# Residue replacements in a minibinder against valine--tRNA ligase

The target was valine--tRNA ligase from Alphaproteobacteria, possibly a single domain of it.

Target sequence: MLVLADWPRLSGLEHAESDAELNWLVGAISGIRSLRAEMNVPAGARIPLEVVGAEKSTLARLETHRDAILRLARLNELKLSDAVPKGSAQLILNEATFALPLGDIIDLDAEKARLAKEIAALDAEAAKLAKKLANEQFLAKAPAQVVAEQKERLKETQDRRARLALALERLS

Starting binder: SVEELERALDAVERIVKEDFEQFERLVDALAEATDSPEIKDILENMIDEKTGEMFYVIGIIIKIRKAIAEANQ

The predicted pose of the binder on its target:
């Protein structure tokens, strides 16, 4: 049991700098994990991370939390670089860019083609749904629940299309 | 003592990180063993919940370490 007389005052535990550091660490780890999933990186793969544009405070955080970032984002390397490598997925965190070079891990041309094909399919589905929802006879005859379901499906289709378009742009 | 507190913080942080890594490996193995989208969704939710628990502990550790550093100035 830790002796209370030696315990630092706990009133300082709730200040903006500590919260900012935690929020930054969450953004780094969870952001990289989301990029791995979005880009179909195999769950067991350990991949490199290159950080571009980090200022002194970010460099200090990277050193303090290096072990956590490497372990929890499943990385085999964390290094600083002057430029984003080609074929990288990217996360912008404050002033720095966190780049995951994926060329040795996934087939970038195949992934870009997959995303482009899926976007085209979503565009076609959105067009069909929009045409159906513009049809006055459908609106007059269909049950209200069916109309609501089609509107929700259009919204979901458009939202997914927007996410995939951003993912494809980031691979460039 | 401060040294004892620092050692305890290091141990807790290591345990929390290793516990998360082990938990995730087991969940990943289960996710690879199934084709069920419903089971995969459950497994993703389990990872999300475990991630939140880990960061709660890490956040407390960050605050305590900063308090120790301020006390030693």
């Amino acid at each position: 049991m830790l002796v209370l007389a030696d315990w630092p005052r706990l009133s300082g535990l709730e200040h903006a700098e500590s919260d900012a550091e935690l929020n930054w660490l969450v953004g780094a780890i969870s952001g990289i994990r989301s990029l791995r999933a979005e880009m179909n990186v195999p769950a067991g793969a350990r991949i490199p991370l290159e950080v571009v544009g980090a200022e002194k405070s970010t460099l200090a955080r990277l050193e303090t939390h290096r072990d956590a970032i490497l372990r929890l984002a499943r990385l085999n390397e964390l290094k600083l670089s002057d430029a984003v490598p080609k074929g990288s997925a990217q996360l912008i965190l404050n002033e720095a860019t966190f780049a995951l070079p994926l060329g040795d891990i996934i087939d970038l041309d195949a992934e870009k083609a997959r995303l482009a094909k899926e976007i085209a399919a979503l565009d076609a589905e959105a067009a069909k749904l929009a045409k159906k929802l513009a049809n006055e006879q459908f609106l007059a005859k269909a049950p209200a629940q069916v109309v609501a379901e089609q509107k929700e499906r259009l919204k979901e289709t458009q939202d997914r299309r927007a996410r995939l378009a951003l993912a494809l742009e980031r691979l460039s | 003592s401060v040294e004892e507190l620092e050692r305890a913080l290091d141990a807790v942080e290591r345990i929390v990180k290793e516990d998360f890594e082990q938990f995730e490996r087991l969940v990943d193995a289960l996710a690879e063993a199934t084709d069920s989208p419903e089971i995969k969704d459950i497994l993703e939710n389990m990872i999300d919940e475990k991630t939140g628990e880990m960061f709660y502990v890490i956040g407390i550790i960050i605050k305590i370490r900063k308090a120790i550093a301020e006390a030693n100035q």

All structures and binding outcomes here were predicted from models, not measured.

1. The first replacement was I to P at position 64, in the binder's second helix, where isoleucine had no steady contact with the target. It seemed to diminish predicted affinity sharply. The variant could not be placed reliably on the target, probably because proline, lacking a backbone NH, disrupted the helix.

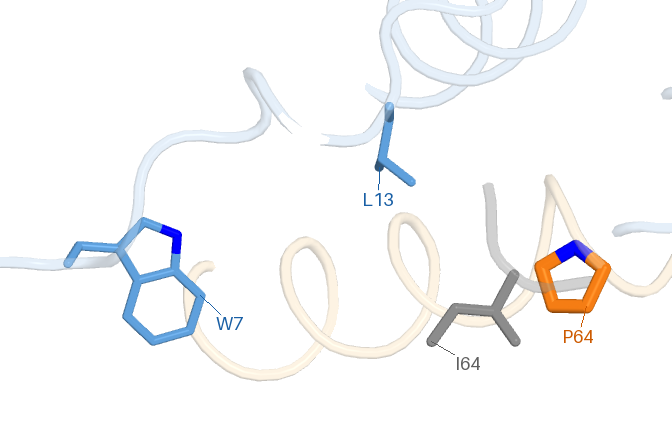
I to P at position 64 near target W7 and L13, with the old side chain gray, the new one orange and target residues blue. Here and below, any dashes link polar atoms that lie close in one sampled model; some don't hold up in repeat predictions, and the text doesn't count them.

2. In the first helix, K to E at position 17 replaced a lysine that paired with target D67 and rested against A68. For this variant, the computed strength of binding persisted. The binder shifted and the glutamate paired with target R71, while binder E21 lost that partner, suggesting an even exchange of salt bridges.

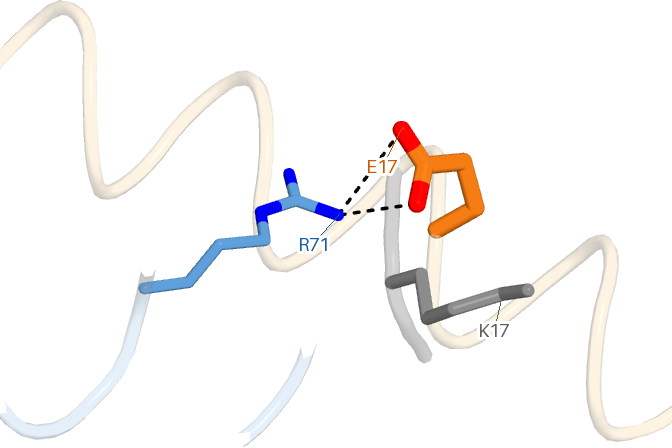
K to E at position 17 with target R71, the old binder superposed on the new pose.

3. K to H at position 66 changed a second-helix lysine that lay along target E17, S18 and E21, forming a salt bridge with the last. With histidine in the binder, predicted affinity rose, and this became the parent. The ring sat against target E17 and hydrogen-bonded to target E21. A compact polar group may have suited this acidic patch better than a flexible chain.

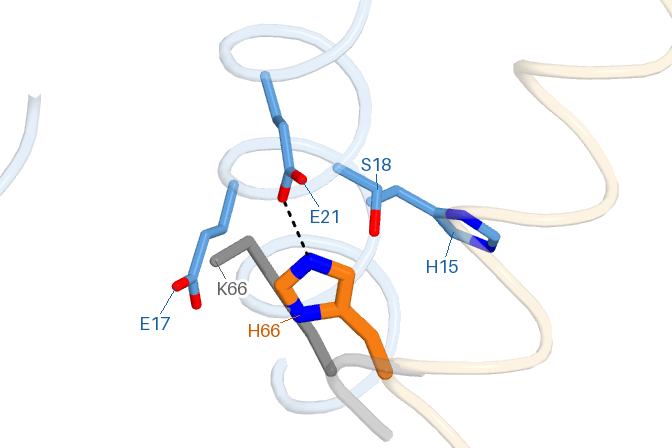
K to H at position 66 with target H15, E17, S18 and E21.

4. This trial combined F to L at position 20, I to L at 64 and E to K at 70. F20 had packed against target R33 and L72, I64 had no steady contact, and E70 grazed target E14. The modelled complex seemed more tightly bound, and all three were carried forward. The binder shifted: L20 met target R71 and L72, binder F23 took up R33 and L72, and binder E24 paired with R71, while binder K17 left D67. Neither L64 nor K70 made steady contact. Repacking around L72 plausibly helped, though no replacement was tested alone.

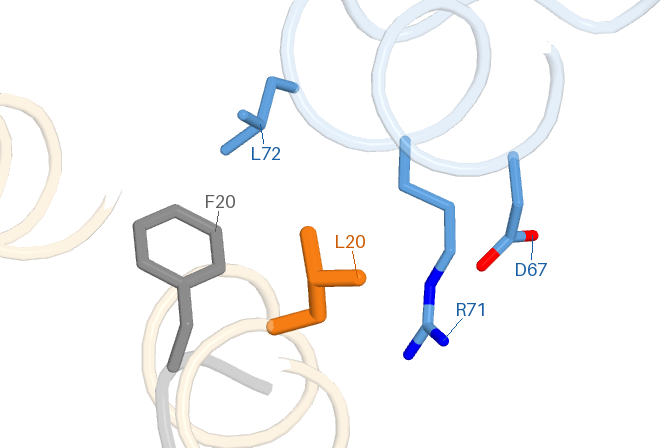
F to L at position 20 with target D67, R71 and L72, the old binder superposed on the new pose.

5. Next came E to A at position 18, P to G at 37 and Y to G at 56, where none of the old residues steadily touched the target. Together they seemed to leave predicted affinity intact, and the parent was kept. The new residues made no contacts either, so these positions probably mattered little to recognition.

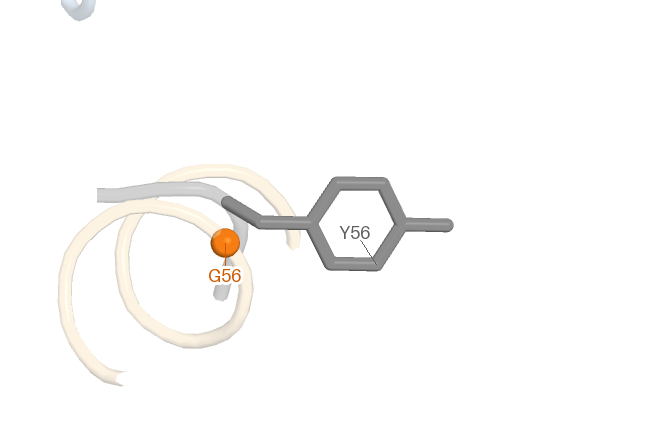
Y to G at position 56, with no target residue near enough to draw.

6. The replacements were V to K at position 16, K to E at 17, D to G at 19 and T to K at 34, a loop position. None of these residues had steady target contacts in the parent. The computed strength of binding grew, making this the new parent. Binder E17 formed a salt bridge with target R71, despite lying near the like-charged D67, and binder I58 gained packing against target L25. The other new residues stayed off the target. The bridge may have helped, but the same replacement was neutral on an earlier parent in trial 2, so the credit remained shared.

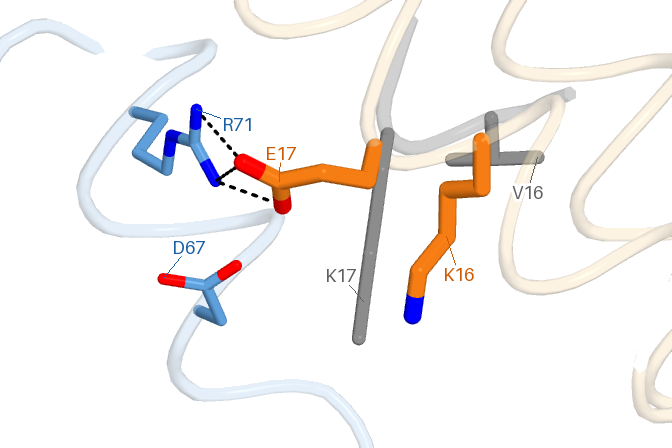
K to E at position 17 and V to K at 16, with target D67 and R71.

7. This trial made E to K at position 24, T to E at 51, I to K at 62 and A to I at 67. E24 had paired with target R71, T51 had hydrogen-bonded to target R33, and I62 had nestled among target S18, E21, L22 and H65; A67 had no steady contact. With these in the binder, predicted affinity fell steeply. No reliable binding arrangement emerged. Lysine facing an arginine and lysine in a snug isoleucine site were both plausible causes.

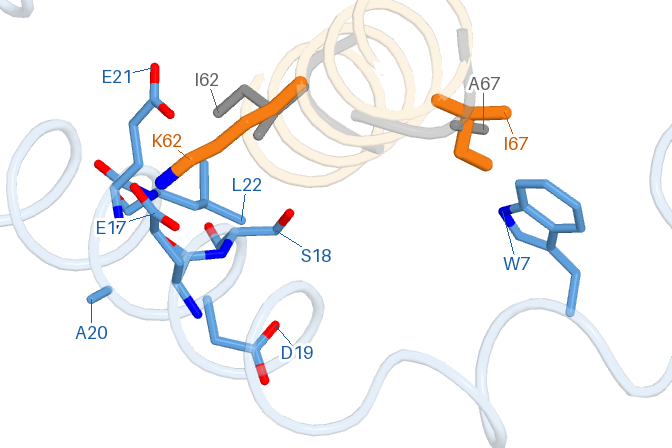
I to K at position 62 and A to I at 67 near target W7, S18, E21 and L22, the variant superposed on the parent's pose.

8. D to W at position 28, A to Q at 31 and K to M at 70 altered, respectively, a salt bridge to target R74, a glancing contact with target A43 and G44, and packing against target E14. The modelled complex seemed just as tightly bound, so the parent stayed. W28 had no steady partner, Q31 leaned on G44 and M70 still met E14. The R74 bridge appeared dispensable, unless the other changes compensated.

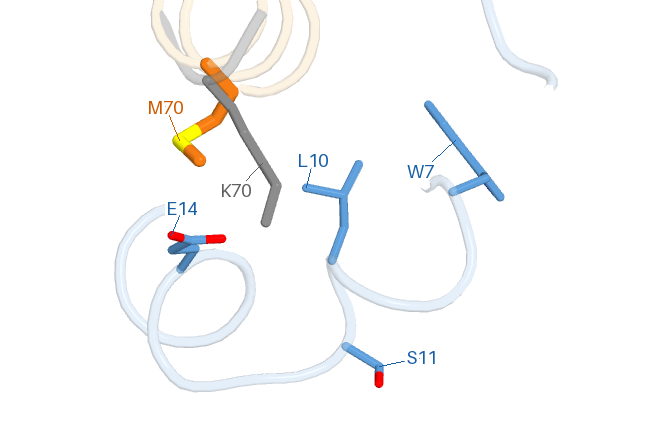
K to M at position 70 with target W7, L10, S11 and E14.

9. The second helix received M to E at position 54, K to Q at 63 and A to K at 67. M54 had packed against target L72, K63 had brushed target H15, S18 and D19, and A67 had no steady partner. These seemed to leave computed affinity intact and were not kept. E54 still reached L72. Q63 hydrogen-bonded to the target backbone at P8 and L10, and K67 at S11. Such exposed bonds may merely have replaced bonds to water.

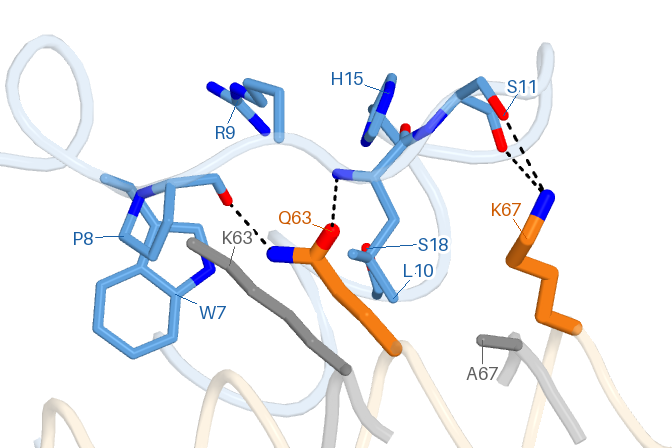
K to Q at position 63 and A to K at 67, with target P8, L10, S11 and neighbours.

10. This variant carried F to Y at position 23, V to L at 27, R to F at 65 and K to E at 70. F23 had rested on target R33 and L72, V27 on R74 and K70 on E14, while R65 skimmed target T64. The predicted strength of binding shrank greatly. The binder shifted, and F65 and E70 lacked steady contacts, yet Y23 and L27 kept their partners, the tyrosine adding a hydrogen bond to R33. These contacts did not readily explain so large a loss.

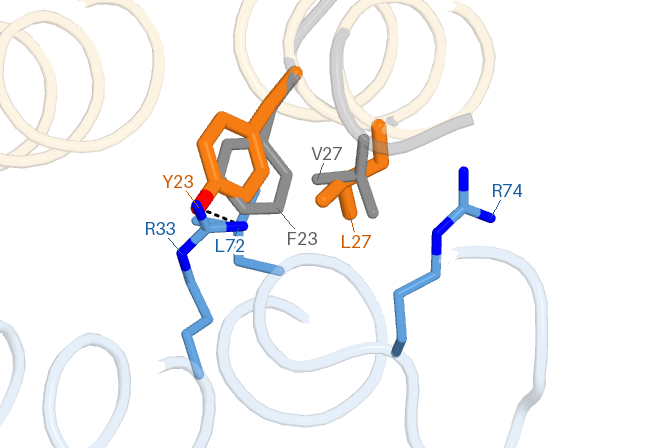
F to Y at position 23 and V to L at 27 with target R33, L72 and R74, the old binder superposed on the new pose.

11. The replacements were F to N at position 23, T to I at 51, F to M at 55 and A to V at 67. F23 and T51 had both engaged target R33, F23 also meeting L72; F55 had covered target V26 and I29, and A67 lay clear. With these in the binder, predicted affinity held, and the parent remained. N23 kept only L72, I51 packed against R33 without a hydrogen bond, M55 extended to target L25, and V67 grazed target L13. Broader hydrophobic contact may have offset the losses.

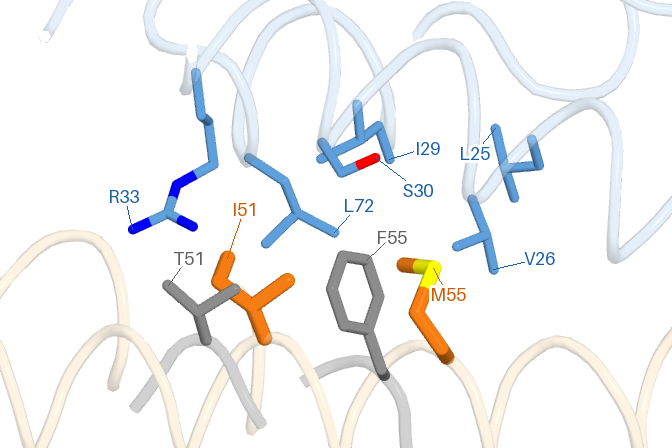
F to M at position 55 and T to I at 51, with target L25, V26, I29 and R33.

12. L to K at position 20 came with E to K at 21 and A to E at 71. L20 had lain against target R71 and L72, binder E21 had only brushed R71, and A71 had no steady contact. The modelled complex seemed more loosely bound. K20 paired with target D67 but left L72, K21 and E71 had no steady partners, and binder E17 lost its bridge to R71. The new ion pair apparently did not repay those losses.

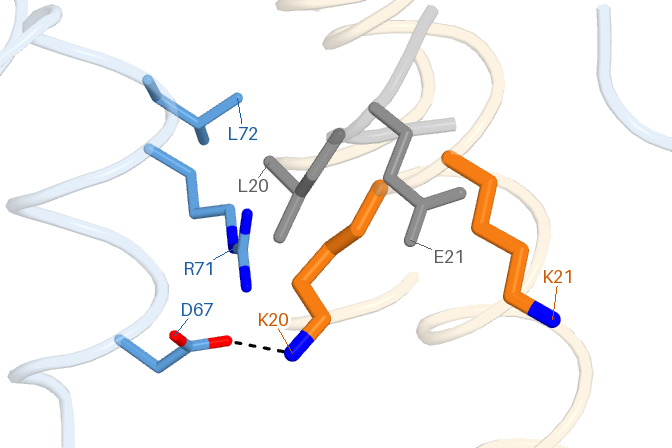
L to K at position 20 and E to K at 21, with target D67, R71 and L72.

13. L to E at position 20, I to M at 58 and K to L at 70 changed residues that had packed against target R71 and L72, L25, and E14, respectively. They seemed to diminish predicted affinity. E20 paired with R71 but left L72, M58 reached both L25 and L72, and L70 kept E14. Either charge at position 20 had now accompanied a decline, suggesting a preference for a hydrophobic side chain, though neither was tested alone.

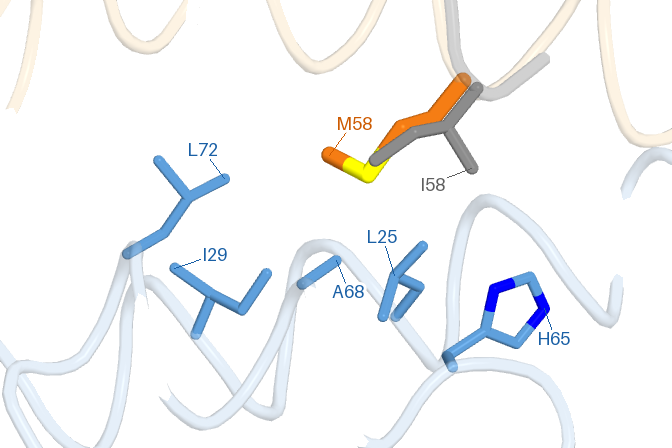
I to M at position 58 with target L25, I29, H65, A68 and L72.

14. E to V at position 4 changed a residue early in the first helix with no steady target contact. The computed strength of binding persisted, and the parent was retained. Valine made no contact either, presumably being too far from the interface to matter.

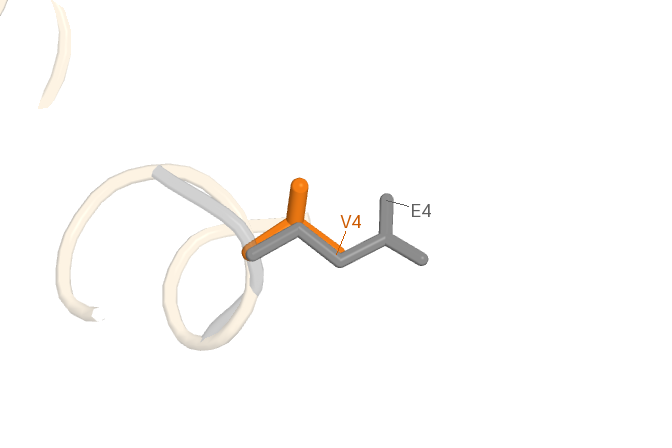
E to V at position 4, the old binder superposed on the new pose, with no target residue near enough to draw.

15. This trial joined E to F at position 17, F to W at 23 and K to T at 70. Binder E17 had paired with target R71, F23 had packed against R33 and L72, and K70 against E14. With these in the binder, predicted affinity held, and the parent stood. F17 only grazed R71, W23 lay against R71 and L72, T70 left E14 and binder T51 left R33. Binder E21 picked up the R71 bridge and I60 met target W7 and L10, perhaps balancing the losses.

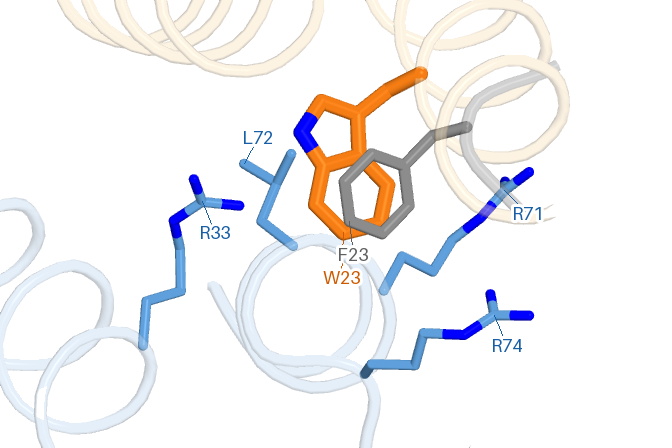
F to W at position 23 with target R33, R71, L72 and R74.

16. The replacements were F to H at position 23, E to F at 24, D to F at 28 and I to K at 58. F23 had contacted target R33 and L72, E24 and D28 had paired with R71 and R74, and I58 had packed against L25. The modelled complex seemed far more loosely bound. The binder adopted a different pose in which none of the new residues steadily touched the target, probably because salt bridges and hydrophobic packing were removed together.

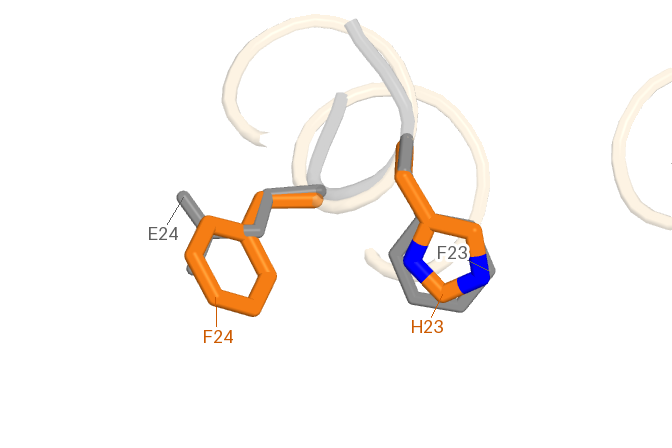
F to H at position 23 and E to F at 24, the old binder superposed on the new pose, with no target residue near enough to draw.

The best design came from trial 6 and included the replacements from trials 3 and 4. It was predicted to bind far better than the start, with a confidently modelled interface.

Final binder: SVEELERALDAVERIKEEGLEQFERLVDALAEAKDSPEIKDILENMIDEKTGEMFYVIGIIIKLRHAIAKANQ

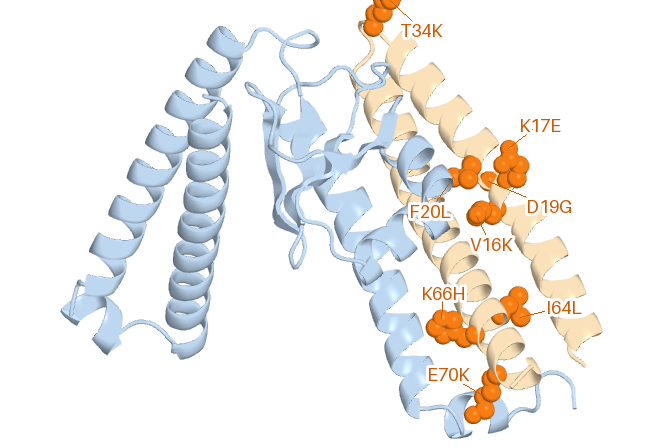
The final complex, with the target pale blue, the binder pale orange and side chains that differ from the start as orange spheres.

The predictions favored a hydrophobic center with polar edges. Binder L20, F23 and M54 gathered around target L72, while F55, I58 and I62 covered the target helix bearing L22, L25, V26 and I29. Position 20 appeared to prefer leucine to either charge, and 55 accepted phenylalanine or methionine. Positions 23 and 54 were more permissive: variants with N or W at 23, or E at 54, held their predicted affinity.

At the edges, the models favored glutamates at binder positions 17 and 24, facing target R71, and histidine at 66, beside target E17 and S18, the only gain traced to a single replacement. The salt bridges from binder E17 and D28 and the hydrogen bond from T51 looked individually expendable, and extra hydrogen bonds to the target's N-terminal backbone brought no evident gain. The predictions argued against proline within the second helix and, less firmly because those replacements came in groups, against charge at 20, lysine at 58 or 62, and loss of the acid at 24.